Client: The target is a DUF465 domain-containing protein from Pseudomonadota.

Target sequence: MFPEYRDQISLLKTQDAHFARLFDRHNQLDQEIHNMEAGILHGTTMEIERLKKEKLQLKDQLYAILRNTQA

Starting minibinder: SSEEEEAERRLKALALLRLFQYAEEQADVDDDLSEFREELEEIAEEFGGKFLDNLEFFADFLGDEAEETEDEKKRALYLEMREIVEEIIARLQ

In silico complex, binder last:
Amino acid sequence: MFPEYRDQISLLKTQDAHFARLFDRHNQLDQEIHNMEAGILHGTTMEIERLKKEKLQLKDQLYAILRNTQA
Amino acid sequence: SSEEEEAERRLKALALLRLFQYAEEQADVDDDLSEFREELEEIAEEFGGKFLDNLEFFADFLGDEAEETEDEKKRALYLEMREIVEEIIARLQ
């Protein structure tokens, strides 16, 4: 645990919940893409490209959140 | 329970946030990464393989920052940080 972050946690509470949901979706997409490319899950080239675009958009949003929380 | 899972997810997100802050601060100050490695070791001990997705995301961020910066010292530092993160990833797999 990181008790030294307690004040920071309090200041970021709403953004932390939003970040966590976006991060979970990013990881879900990453896993789906890898499964489709490995042949474990069915997916067309167009479906994989769409998921990669969504993943990239989430990555940009996650980076923006992380950069904006810096003091 | 569902509340415990959400709490763990938030703690992992905050640990990832701390790593991002460390990368931004360290790139401006010095190149001694012993404290960074200690932080990663503590995170790995706390979460184990449950933090792999976070570490992979952070390694990707360090690579993106290294590619974007025009400062050769910052680029080298980000790549060294990424190498350390990848060592931890390999150990946890």
């Amino acid at each position: 645990m990181f008790p030294e972050y307690r004040d920071q946690i309090s200041l970021l509470k709403t953004q932390d919940a939003h970040f966590a949901r976006l991060f979970d979706r990013h990881n879900q997409l990453d896993q789906e893409i890898h499964n489709m490319e490995a042949g474990i899950l069915h997916g067309t080239t167009m479906e994989i490209e769409r998921l990669k675009k969504e993943k990239l958009q989430l990555k940009d949003q996650l980076y923006a959140i992380l950069r904006n929380t810096q003091a | 329970s569902s509340e415990e899972e959400e709490a763990e997810r938030r703690l992992k997100a905050l640990a990832l946030l701390r790593l991002f802050q460390y990368a931004e601060e360290q790139a401006d100050v010095d190149d001694d990464l012993s404290e960074f490695r200690e932080e990663l070791e503590e995170i790995a001990e706390e979460f184990g393989g449950k933090f792999l997705d976070n570490l992979e995301f952070f390694a990707d961020f360090l690579g993106d920052e290294a590619e974007e910066t025009e400062d050769e010292k910052k680029r080298a530092l980000y790549l060294e940080m990424r190498e350390i993160v990848e060592e931890i990833i390999a150990r946890l797999q």

Consultant: All structures and binding effects here are computed rather than measured, and may be mistaken.

Client: Does predicted binding survive Glu24Lys + Phe57Met in the binder intact?

Consultant: No, it weakens, and the design has no reliable pose. In the starting binder, our template, Glu24 rests against target Gln70, while Phe57 sits among target Phe23, His26, Leu62 and Tyr63. Flexible methionine may fill that aromatic pocket less well than a ring, though the two swaps can't be separated.

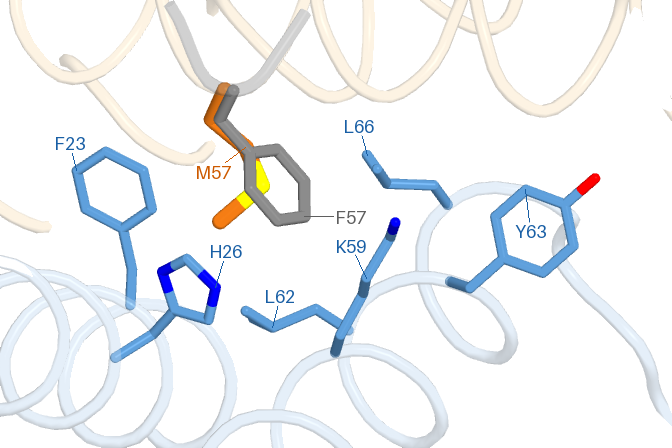
Phe57Met near target Phe23, His26, Leu62 and Tyr63, with the old side chain gray, the new one orange and target residues blue. These views use one predicted model apiece and draw its polar contacts as dashes; the text goes by what most predictions agree on, which may be fewer bonds.

Client: Is Arg9Ala + Phe61Leu predicted to bind better, worse or the same as the template?

Consultant: Worse, with no dependable placement. The template's Arg9 lies against target Ala20 and forms a salt bridge with target Asp24; its Phe61 packs against target Tyr63. Alanine gives up the charge and leucine the ring, and either could matter.

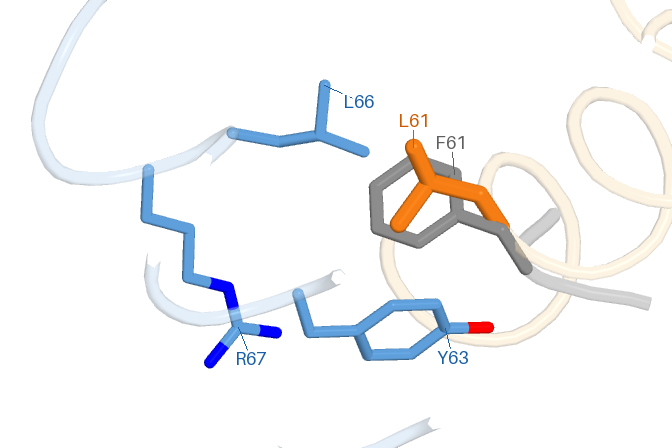
Phe61Leu beside target Tyr63, Leu66 and Arg67.

Client: What does Leu16Lys + Phe20Leu do to predicted affinity?

Consultant: Reduces it, leaving the pose uncertain. In the binder's first helix, Leu16 meets target Phe19 and Phe23, and Phe20 covers target Tyr63 and Leu66. Adding a charge and shrinking a side chain probably both sit badly on this greasy surface.

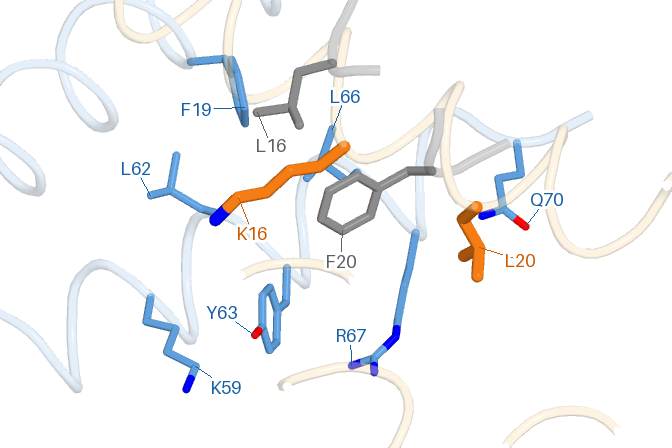
Leu16Lys + Phe20Leu laid onto the template's pose, near target Phe19, Tyr63 and Leu66.

Client: Is binding expected to hold up under Leu14Gln + Leu16Lys?

Consultant: No, it weakens, again without a trustworthy pose. Binder Leu14, which touches target Ile9, turns polar along with Leu16. Lys16 has now appeared in two weaker designs, making a charge beside the target's phenylalanines a suspect, though it is never tried alone.

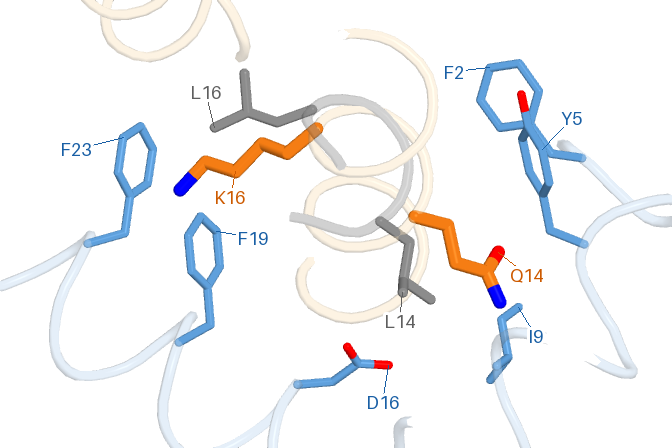
Leu14Gln + Leu16Lys overlaid on the template's pose, near target Ile9, Phe19 and Phe23.

Client: How does Arg9Tyr + Asp64Arg + Glu68Met compare with the template?

Consultant: Worse in the prediction, and its position is unresolved. Binder Arg9 pairs with target Asp24, while Asp64, in the third helix, pairs with target Lys59 and hydrogen-bonds to target Tyr63. Binder Glu68 only grazes target Arg67. The swaps remove both charge pairings, and Arg64 plausibly repels the lysine.

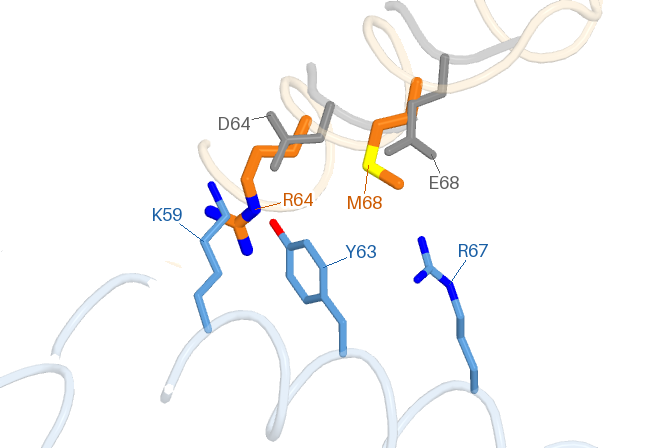
Asp64Arg + Glu68Met placed on the template's pose, with target Lys59, Tyr63 and Arg67.

Client: What happens to computed affinity with Leu14Trp + Glu24Lys?

Consultant: It stays about the same, so the template stands. Binder Trp14 trades leucine's contact with target Ile9 for target Tyr5, Gln8 and Leu12, and Lys24 touches target Gln70 as glutamate does. Both positions seem tolerant here, which points suspicion at Phe57Met in the first design.

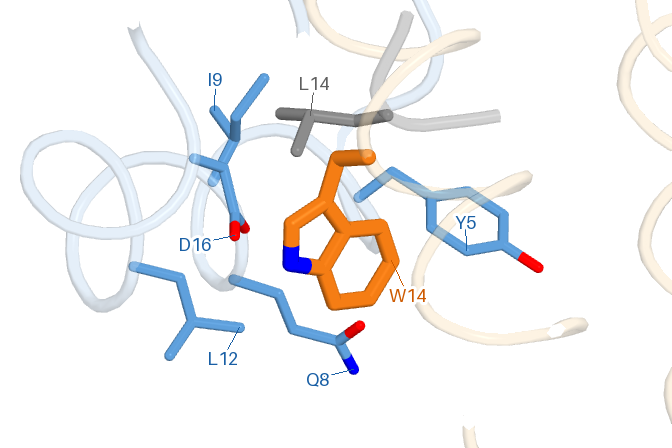
Leu14Trp among target Tyr5, Gln8, Ile9 and Leu12.

Client: Does modelled binding come through Phe57Asn + Phe61Tyr intact?

Consultant: No, it weakens, and no convincing pose emerges. Small, polar asparagine replaces the ring that fills the pocket by target Phe23 and Leu62, while the ring against target Tyr63 merely gains a hydroxyl. The first swap looks the more disruptive, but that is an inference.

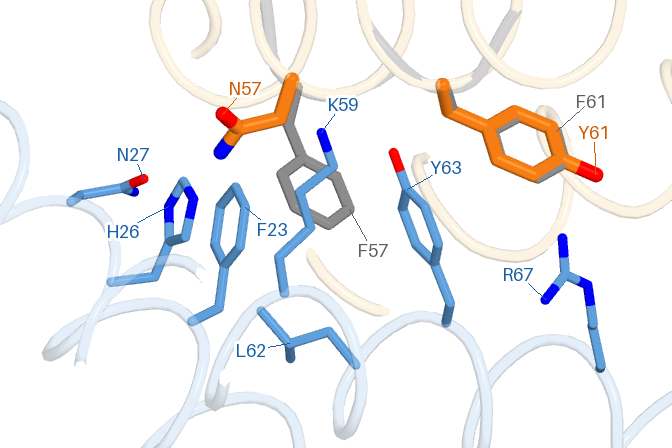
Phe57Asn + Phe61Tyr set onto the template's pose, near target Phe23, His26, Leu62 and Tyr63.

Client: Is Leu14Arg + Leu17Arg expected to be better, worse or the same?

Consultant: Far better, and it becomes the template. Binder Arg17 keeps leucine's contact with target Leu66, reaches target Thr69 and forms a salt bridge with target Asp16. Arginine's long stem can pack while its tip pairs with an acid, which may explain the gain. Binder Arg14 leaves target Ile9 and just brushes that same aspartate.

The pose also shifts: binder Leu16 gains target Leu66, binder Phe57 gains target Lys59, and binder Arg18 leaves target Tyr5. Neither swap can take sole credit.

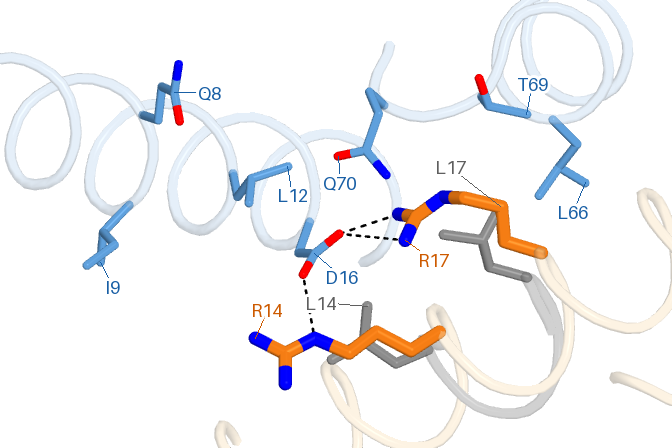
Leu14Arg + Leu17Arg with target Ile9, Asp16, Leu66 and Thr69.

Client: What does Ala13Ile + Asp53His + Asp64Trp do to predicted affinity?

Consultant: Reduces it. Binder Ile13 extends alanine's contact with target Phe19 to target Asp16 and Ala20, and position 53 remains peripheral. Binder Trp64 packs against target Tyr63 but loses aspartate's hydrogen bond to it and the salt bridge to target Lys59. Binder Phe57 loses that lysine too. These losses may outweigh the added packing.

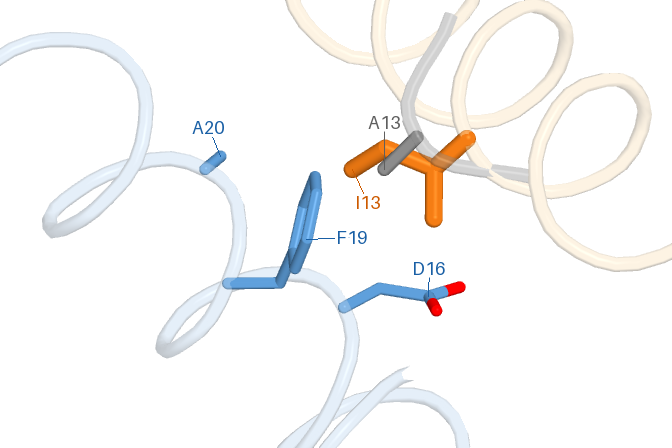
Ala13Ile beside target Asp16, Phe19 and Ala20.

Client: Does predicted binding withstand Arg17Ala + Asp60Ile?

Consultant: No, it weakens sharply, with no credible pose. Alanine can't replace binder Arg17's salt bridge to target Asp16 or its reach across target Leu66 and Thr69. Binder Asp60 only skims target Tyr63 in this template, but losing its charge could contribute.

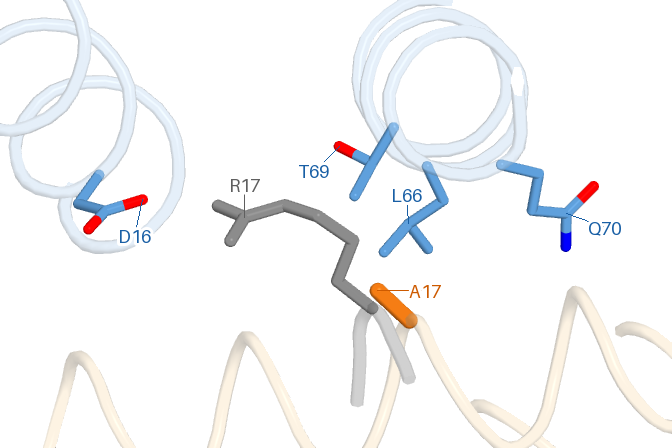
Arg17Ala near target Asp16, Leu66 and Thr69.

Client: Where does Arg10Leu + Phe20Leu stand against the template?

Consultant: It is predicted to be worse. Binder Leu10 settles against target Leu12, Asp16 and Ala17, where arginine hardly makes contact. But binder Leu20 keeps only target Leu66, losing Tyr63, and neighboring contacts rearrange. A ring at position 20 may be needed to span both.

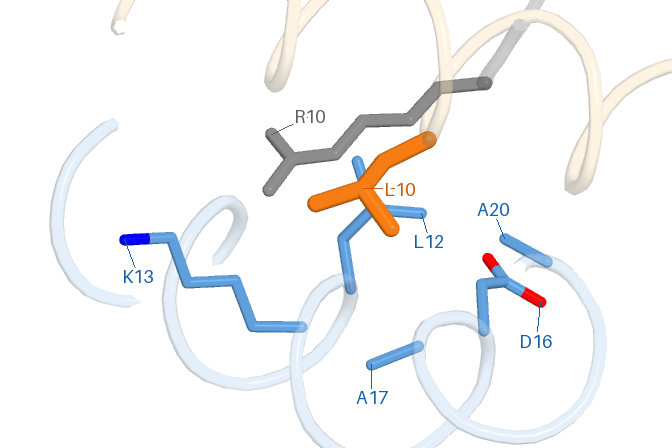
Arg10Leu beside target Leu12, Asp16 and Ala17.

Client: How does Arg9Tyr + Arg10Gln affect expected affinity?

Consultant: It lowers it. Binder Tyr9 lies against target Ala20 and Asp24, without arginine's salt bridge to the latter, and Gln10 makes closer contact with target Asp16. Removing two positive charges near these acids may cost more than the packing returns.

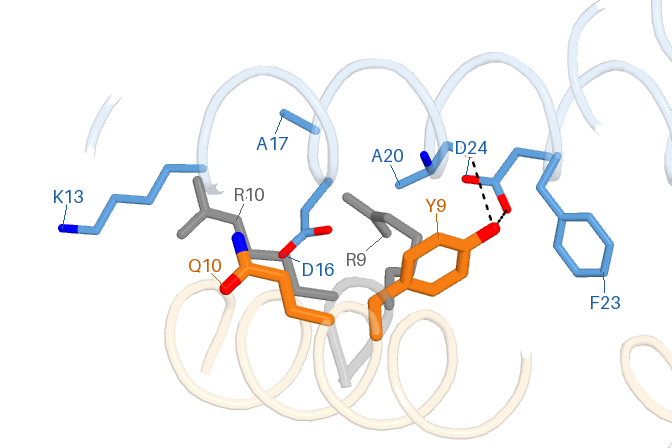
Arg9Tyr + Arg10Gln near target Asp16, Ala20 and Asp24.

Client: Does computed binding survive Arg17Ala + Asp31Glu + Phe61Met?

Consultant: No, it weakens. Binder Ala17 loses target Asp16 and Thr69 and scarcely reaches Leu66. Binder Met61 still packs against target Tyr63, but the backbone hydrogen bond goes, as does binder Phe20's contact with that tyrosine. Loop position 31 has no lasting contact either way. Ala17 keeps a pose here, hinting that Asp60Ile adds to the earlier drop.

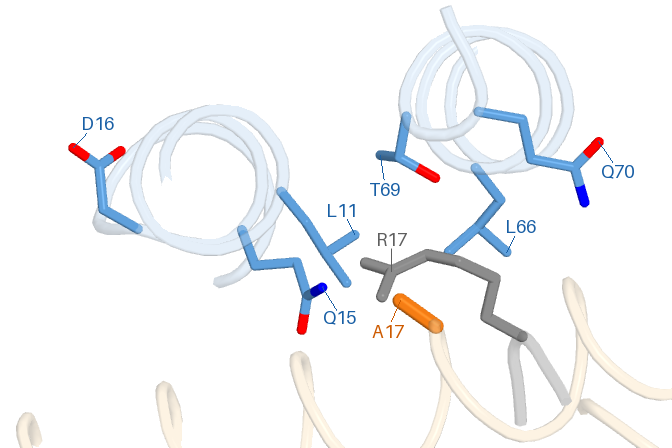
Arg17Ala with target Asp16, Leu66 and Thr69.

Client: Is Arg10Glu + Arg17Tyr + Phe20Leu predicted to be better, worse or the same?

Consultant: Far worse, and the binder can't be placed reliably. Glu10 puts a negative charge near target Asp16, Tyr17 can't form a salt bridge with it, and Leu20 removes a ring from target Tyr63 and Leu66. Any of these could contribute.

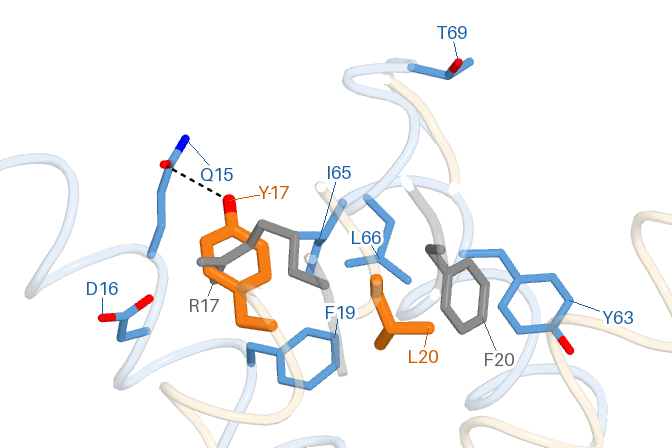
Arg17Tyr + Phe20Leu near target Asp16, Tyr63 and Leu66.

Client: What does Arg17Ser + Phe61Met do to modelled affinity?

Consultant: Reduces it. Binder Ser17 loses the salt bridge to target Asp16 and barely reaches target Leu66 and Thr69. Binder Met61 keeps both the packing and the backbone hydrogen bond with target Tyr63, so the shortened side chain at 17 is the likelier cause.

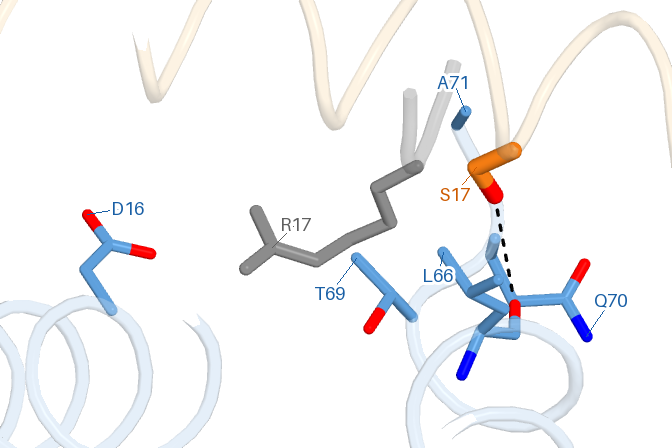
Arg17Ser beside target Asp16, Leu66 and Thr69.

Client: Does predicted binding survive Ala13Ile + Gln21His intact?

Consultant: Yes, and it improves, making this the template. Binder Ile13 adds target Asp16 to alanine's contact with target Phe19. Where Gln21 only brushes target Thr69, binder His21 packs against target Arg67 and Thr69 and hydrogen-bonds to the backbone of target Leu66 and Arg67. Binder Arg17 exchanges target Thr69 for a backbone hydrogen bond to target Ile65.

These polar groups plausibly satisfy exposed backbone at the end of the target's helix. Ile13 also appears in a weaker design, so its own share is unclear.

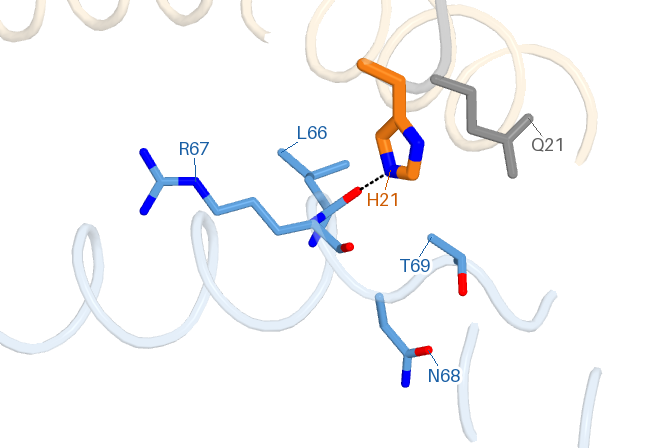
Gln21His beside target Leu66, Arg67 and Thr69.

Client: How does Glu24Lys + Phe61Leu compare with this template?

Consultant: Worse, by prediction. Binder Glu24 now forms a salt bridge with target Arg67, and Lys24 finds no steady partner. Binder Leu61 keeps target Tyr63 but loses phenylalanine's contact with that same arginine. Lys24 may be tolerated in the earlier design because this pairing isn't there to lose.

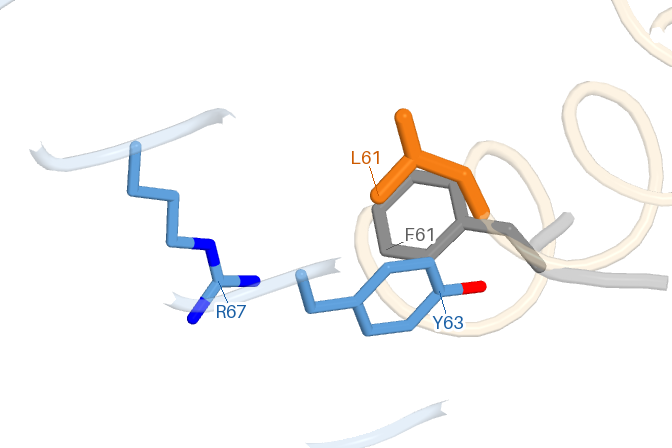
Phe61Leu next to target Tyr63 and Arg67.

Client: What does Arg9Gln + Glu35Ala + Asn54Tyr do to expected affinity?

Consultant: Raises it, and this design takes over as the template. Binder Gln9 rests against target Ala20, which this template's arginine only grazes. Tyr54 meets target Phe23 as asparagine does, perhaps with a better-matched aromatic surface. Binder position 35 has no steady contact, and His21 loses its hydrogen bond to target Leu66. The contacts don't clearly explain the gain.

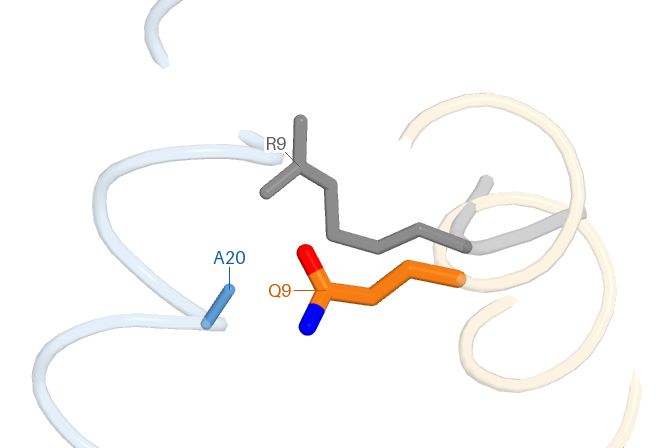
Arg9Gln beside target Ala20.

Client: Is binding expected to survive Leu16His + Asp60Ser intact?

Consultant: No, it weakens greatly and the pose shifts. Binder His16 keeps target Phe19 and hydrogen-bonds to target Asp16, but loses target Leu66. Ser60 gives up the salt bridge that binder Asp60 now makes with target Lys59, and binder Ile13 slips off target Phe19. The new contacts apparently can't make up for those losses.

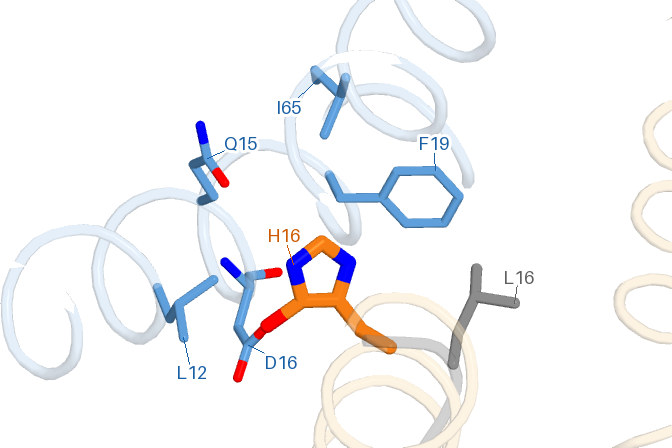
Leu16His near target Asp16 and Phe19, with the old binder laid onto the new pose.

Client: Which design is best overall?

Consultant: The one carrying Arg9Gln + Ala13Ile + Leu14Arg + Leu17Arg + Gln21His + Glu35Ala + Asn54Tyr. It is predicted to bind far better than the starting binder, with a confidently modelled interface.

Final sequence: SSEEEEAEQRLKIRALRRLFHYAEEQADVDDDLSAFREELEEIAEEFGGKFLDYLEFFADFLGDEAEETEDEKKRALYLEMREIVEEIIARLQ

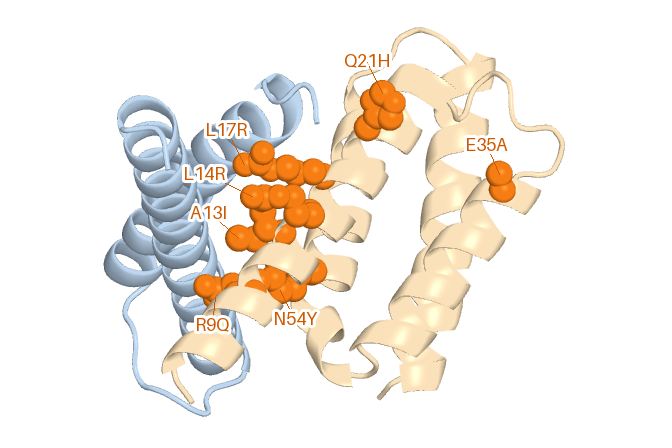
The whole final complex, with the target pale blue, the binder pale orange and side chains that differ from the start as orange spheres.

Client: What does this target want from a binder?

Consultant: The predictions favor a hydrophobic center with matched charges around it, though swaps always come in groups, so individual roles are inferred.

In the center, binder Ile13 and Leu16 cover target Phe19, while Leu16 and Phe20 meet target Leu66. Aromatic rings suit binder positions 20, 57 and 61 around target Tyr63, with Phe57 filling the pocket by target Phe23, His26 and Leu62. Binder Tyr54 adds another ring against that phenylalanine.

At one edge, arginines at binder 14 and 17 suit the region around target Asp16. In the final model Arg14 makes the salt bridge, while Arg17 lies along target Leu66 and Thr69. At the other edge, acids suit the target's bases: binder Asp60 and Asp64 pair with Lys59, and binder Glu24 and Glu65 with Arg67.

The predictions disfavor polar or charged side chains at binder 16, giving up the rings at 20, 57 or 61, replacing Arg17, and removing the acids that pair with the target. Extra packing tends not to pay when it costs a well-placed charge.